How does a small helical protein get a grip on a surface that is greasy in one place and polar in the next? Our target, a DUF1997 domain-containing protein from Synechococcus elongatus, poses that problem: its site mixes phenylalanines and prolines with a helix that runs from methionine and alanines to arginines and glutamines.

The target sequence: MLSQFAASQTVDLAINQPTARGLQDYLRQSQRIVYTLFNRDQLQVLGDDVYRFEMRPLQFFSLQLRPIVDLAVWTDEAGILQIQSRDCQLRGLDLLAARFQLDLEGELLAESSHHLTGEARLKVEVQMPPLLRLTPRPMLEAAGNALLKGVLLTIRQQIQRRLVEDYLLWSQESFCSSALPPQSN

Our starting minibinder, 67 residues long: SEEEERVRRRELLRELGHMLDIARRLGGEDREFYREAAERFVEVARRNVDDEEILEEFERRLREIPN

Modelled complex:
């Protein structure tokens, strides 16, 4: 039985502190941002803006799932930080499913020098193992969509808690010099 | 089998409990998302679980989510 799950999440943050460097320039530090948002003990650099991320185990009914997702993270010519999944593996003793596909797409952009916005969309298609065949399909869908939403909410929390702090640190690190008097910022 | 049904019921209660716990800690669209997921879960459980005490508990927990 082939099942499909989906979730989406937005983020909208105001940054009210004065900064020496603009938010748009910070978003070009894609590798720094990856290391800020994800635990380094769960990451492996594969090169060419691609990172292998091993998630902590997730519980879904009686199943313990261990997703490993290859993520491309880069900033495009317009200055929008992009995240896009590539290969995905699902490790679990009884989850040698004939089909497992994960599609993550997300963006972060600076609406202004003080306003960060973004969106992420996560879709999963998987063939359910035999032990879940007796669970009614709408219950699997509700639980699966909730699981995906939880993953996206965790990422939003990391953006809200860690990214803003790192941006403020970054803006002061190498740009801190005796300032020329600015007109206004 | 009776044992298989008891295990299934325990798993269903666990999943509903997770969704409701998350919903109580959230607000706005996020809470509404989890409420809707829990409502669908309970609706299907009503047709598939033949234990009124468990169904009453599901219904009670669902009503306790703040609006």

All structures and binding effects here are computed, and would need experiments to confirm them. Each round makes replacements in the best design so far, which we call the reference.

## Round 1: E11D and E15D

We begin by shortening two glutamates on binder helix 1. E11 rests against target S62, while E15 lies against target F61 and hydrogen-bonds to its backbone.

The binder carrying E11D and E15D is predicted to underperform the reference. It has no reliable placement, so we can only suspect that a shorter side chain fails to reach that backbone.

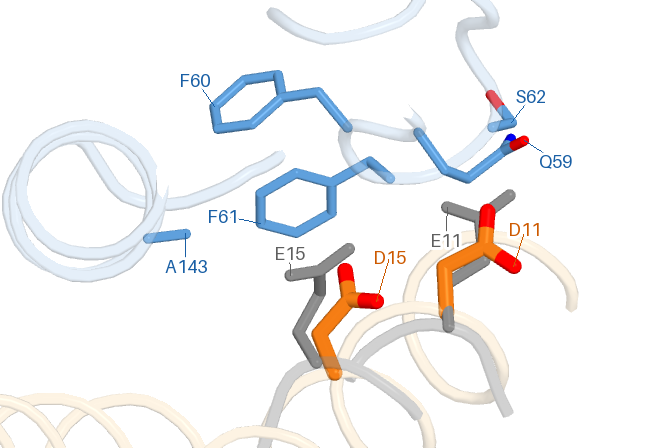
E11D and E15D overlaid on the reference pose, with old side chains in gray, new ones in orange and target residues, including F61 and S62, in blue. Each close-up shows one of several predicted models, with close polar atoms joined by dashes; the discussion ignores those that don't recur across predictions.

## Round 2: E11Q and D30Q

Now two acids become amides: E11, beside target S62, and D30 on helix 2, which forms a salt bridge with target R156.

Judged against the reference, this variant's modelled hold is looser, and its pose is uncertain. Glutamine may suit one of these positions poorly, whether through shape or lost charge.

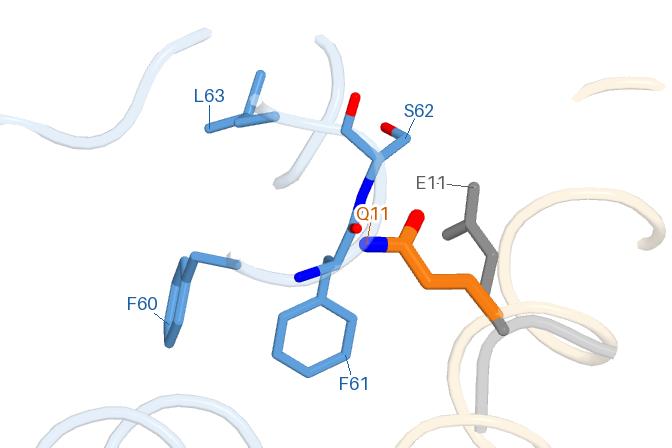
E11Q overlaid on the reference pose, near target F61 and S62.

## Round 3: D30L and F33L

Here leucine replaces both D30, the partner of target R156, and F33, which leans on target K149.

In predicted binding, the advantage goes to the reference. No dependable pose emerges, but trading a salt bridge for hydrocarbon beside an arginine is a plausible cost.

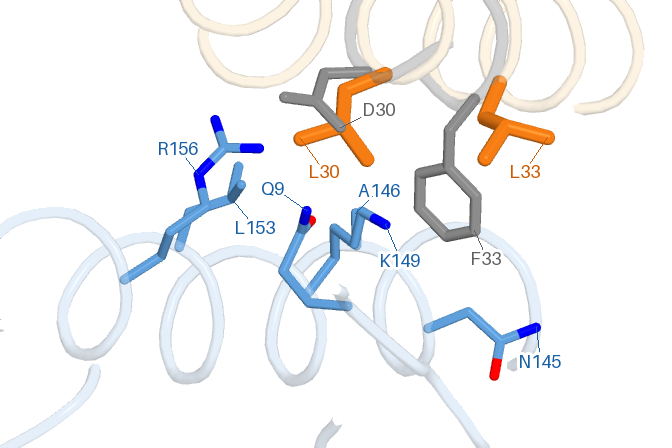
D30L and F33L overlaid on the reference pose, near target K149, L153 and R156.

## Round 4: E11D and R14L

We again shorten E11, next to target S62, and put leucine in place of R14, which only grazes target F61.

This variant's computed binding is better, and it becomes the reference. D11 hydrogen-bonds to target S62 and touches F61, while L14 sits against S62. Binder H18 also gains contact with target F61, although binder V44 leaves target P136. A closer fit around the target loop probably helps. Since E11D is acceptable here, suspicion for round 1 falls on E15D.

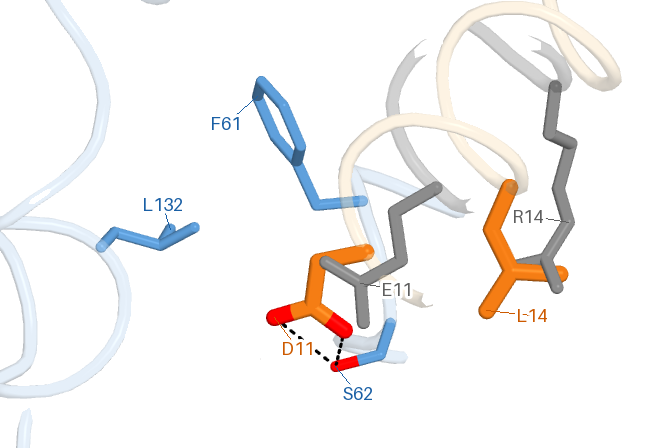
E11D and R14L beside target F61, S62 and L132.

## Round 5: R10Y and E15D

R10, which just brushes target S62, becomes tyrosine. E15, bonded to the target's F61 backbone and now touching its A143, becomes aspartate.

The prediction against the reference: far worse. The binder finds no convincing position. Shortening E15 is again a suspect, though the tyrosine could contribute.

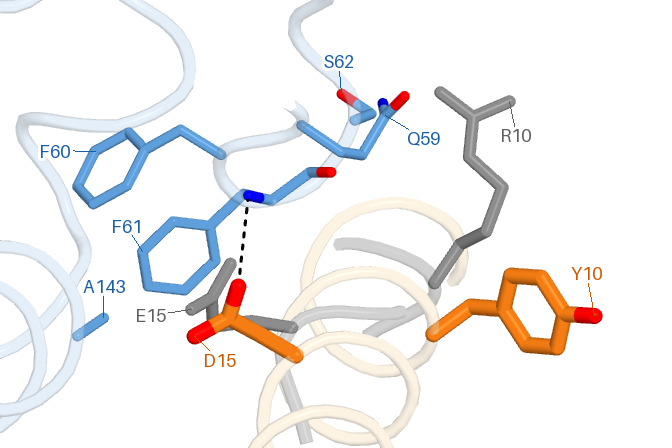
R10Y and E15D with target F61, S62 and A143.

## Round 6: H18W and V44W

Next, each helix receives a tryptophan. Binder H18 lies against target Q59 and F61, and binder V44 against target P138 and M139.

This binder is expected to fall far short of the reference. We have no trustworthy pose, but either large ring might crowd a surface already in contact.

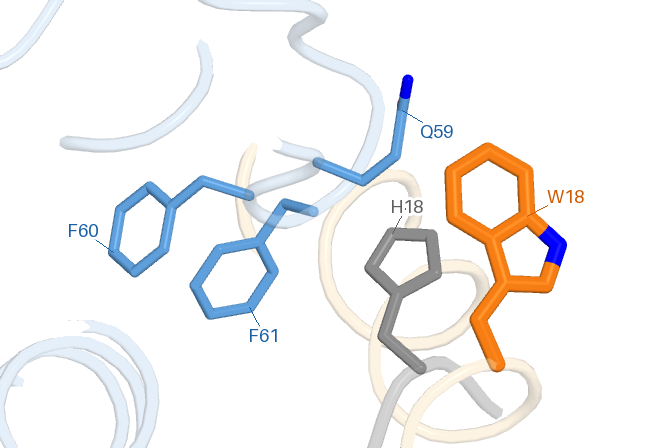
H18W overlaid on the reference pose, near target Q59, F60 and F61.

## Round 7: D30N and A37S

D30, which pairs with target R156 and touches L153, becomes its neutral counterpart. A37, at the fringe of target A146, gains a hydroxyl.

Against the reference, the predicted hold is far firmer, and both replacements are carried forward. N30 hydrogen-bonds to target Q157, and binder E29 takes over the salt bridge to R156. Binder F33 gains target A146 and L153, while binder Y34 loses its hydrogen bonds to the target backbone. S37 still only skims A146, so the rearranged polar contacts seem the likelier explanation, though neither replacement is tested alone.

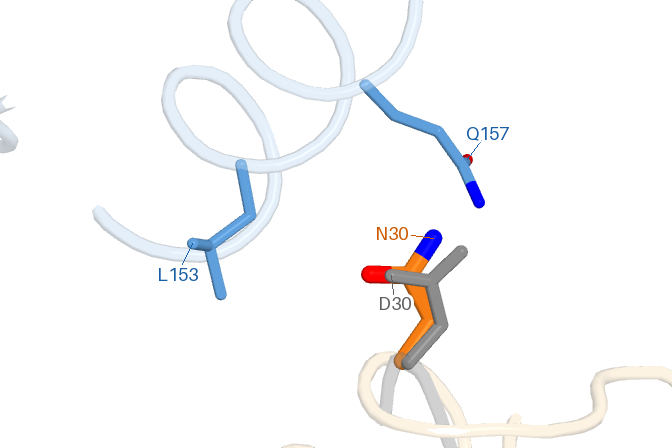
D30N near target L153 and Q157, with the old binder overlaid on the new pose.

## Round 8: S37I and N48F

Two polar residues on helix 2 become larger and hydrophobic. S37 lightly meets target A146, and N48 rests on target P136 and P138.

The computed comparison favors the reference by a wide margin, and the variant cannot be placed with confidence. Perhaps there is too little room for isoleucine against the target helix, or for a ring beside the prolines.

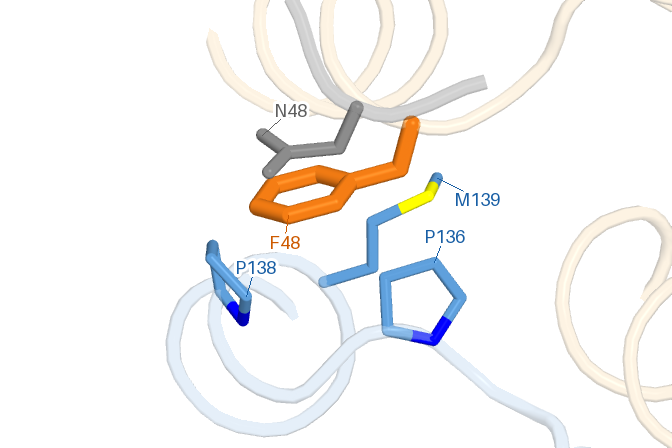
N48F overlaid on the reference pose, near target P136, P138 and M139.

## Round 9: R25D and N67Q

We reverse the charge of R25 on helix 1 and lengthen N67 at the binder's tail. Neither touches the target consistently.

Modelled binding comes out far worse than the reference. The new residues make no lasting contact either, yet the pose shifts: binder E15 gains a hydrogen bond to target T135, and binder L16 meets target M139 as binder L12 leaves it. The local contacts do not explain this move.

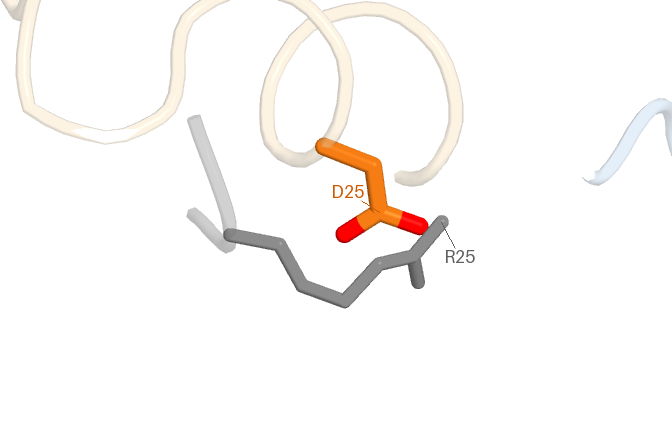
R25D with the old binder overlaid on the new pose and no target residue near enough to draw.

## Round 10: F33I and S37G

F33, spanning target A146, K149 and L153, becomes isoleucine. S37, just reaching target A146, loses its side chain.

The predicted verdict is far worse than the reference, with no settled pose. Glycine and beta-branched isoleucine can both destabilize a helix, so helix 2 itself may suffer.

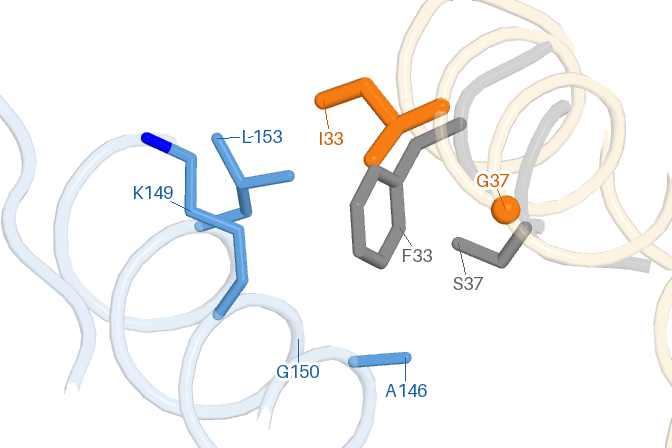
F33I and S37G overlaid on the reference pose, near target A146, K149 and L153.

## Round 11: H18L and F33L

This time F33, with those same partners, becomes leucine. So does H18, which touches target Q59 and F61 and hydrogen-bonds to the F61 backbone.

The resulting binder is predicted to underperform the reference badly. Its placement is unresolved, but leucine's side chain cannot make histidine's hydrogen bond, which may be part of the cost.

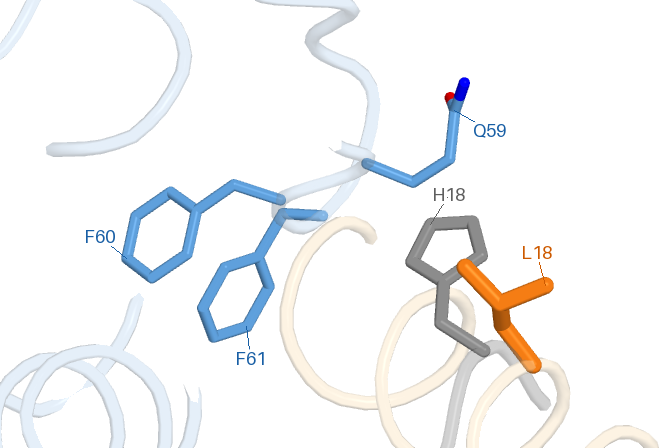
H18L overlaid on the reference pose, near target Q59, F60 and F61.

## Round 12: E15I and F41I

Isoleucine now replaces E15, the partner of the target's F61 backbone, and F41, which reaches from helix 2 to target F61, M139 and A143.

Compared with the reference, the expected grip is far looser, and no clear pose appears. Losing a hydrogen bond, aromatic packing or both could account for that.

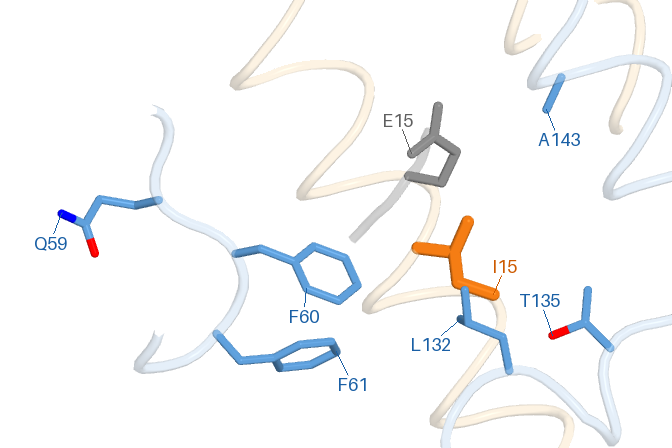
E15I among target F60, F61, T135 and A143.

## Round 13: L12M and E15D

On helix 1, L12, which contacts target M139, becomes methionine. E15, at target F61 and A143, is shortened again.

Predicted binding gives the reference a large advantage. The binder shifts, M12 meets target P136, and binder L14 leaves target F61 and S62. D15 still touches F61 but lacks the backbone hydrogen bond, supporting the idea that aspartate is too short.

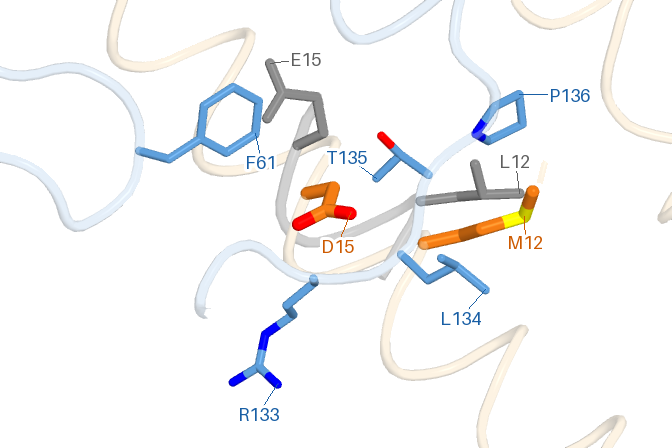
L12M and E15D near target F61 and P136, with the old binder overlaid on the new pose.

## Round 14: E15K and E29T

We reverse the charge of E15, at the target's F61 backbone, and put threonine in place of E29, which pairs with target R156.

Computed binding is judged far worse than the reference. There is no credible pose to inspect, but polar anchors on both helices are probably lost.

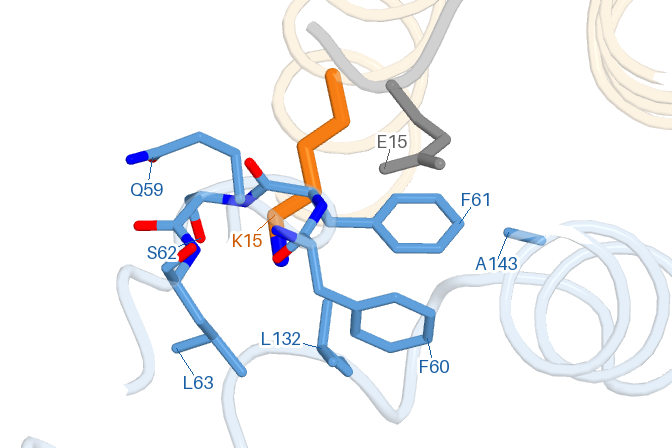
E15K overlaid on the reference pose, near target F61, S62 and A143.

## Round 15: G28P and F33L

G28, at the start of helix 2 and without a regular target partner, becomes proline. F33, against target A146, K149 and L153, again becomes leucine.

The prediction against the reference: better, so we keep both. P28 has no stable target contact, and L33 retains only L153. Binder E15 gains target F60, binder M19 gains target A146, and the binder's R25 backbone bonds to target Q157. Meanwhile, binder N30 lets go of Q157, and binder F41 of target F61. Proline may steady the start of the helix, though we cannot divide the credit. The earlier losses with F33L may owe more to its companions.

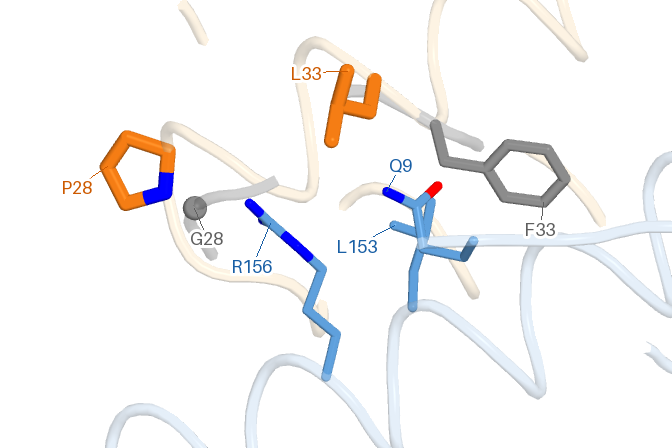
G28P and F33L with target Q9, L153 and R156, the old binder overlaid on the new pose.

## What this target asks for

The best design overall carries E11D, R14L, G28P, D30N, F33L and A37S. It is predicted to bind far better than the start, with a confidently modelled interface.

Its sequence: SEEEERVRRRDLLLELGHMLDIARRLGPENRELYRESAERFVEVARRNVDDEEILEEFERRLREIPN

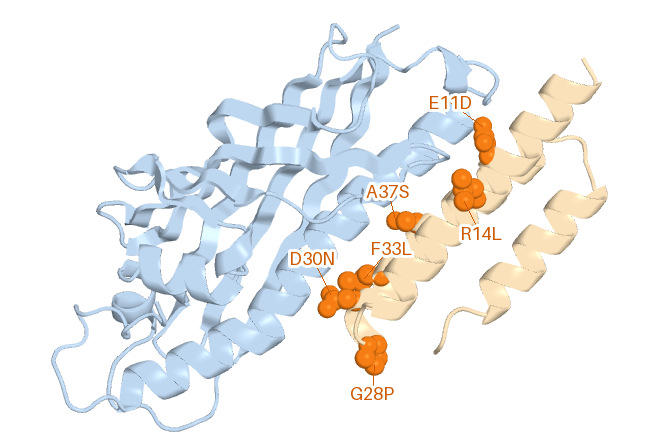
The final complex, with the target in pale blue, the binder in pale orange and side chains that differ from the start as orange spheres.

Because replacements come in pairs, our lessons about single positions are inferences. At the target's F61 loop, the predictions favor side chains that both pack and hydrogen-bond to the backbone, namely binder E15 and H18, with hydrophobic L14 alongside. Around target M139, they favor binder L12, F41 and V44 as a nonpolar cover, edged by N48.

Along the target helix, they favor a small binder S37 opposite A146, and binder L33 and Y34 against L153. At its polar end, binder E29 supplies the charge and N30 a compact amide for target R156 and Q160, while the binder backbone engages target Q157.

The predictions argue against replacing binder E15 or H18, adding bulk at positions 37, 44 or 48, or putting glycine or isoleucine in the middle of helix 2. They also counsel care with residues that seem to touch nothing, since changing those can move the whole binder.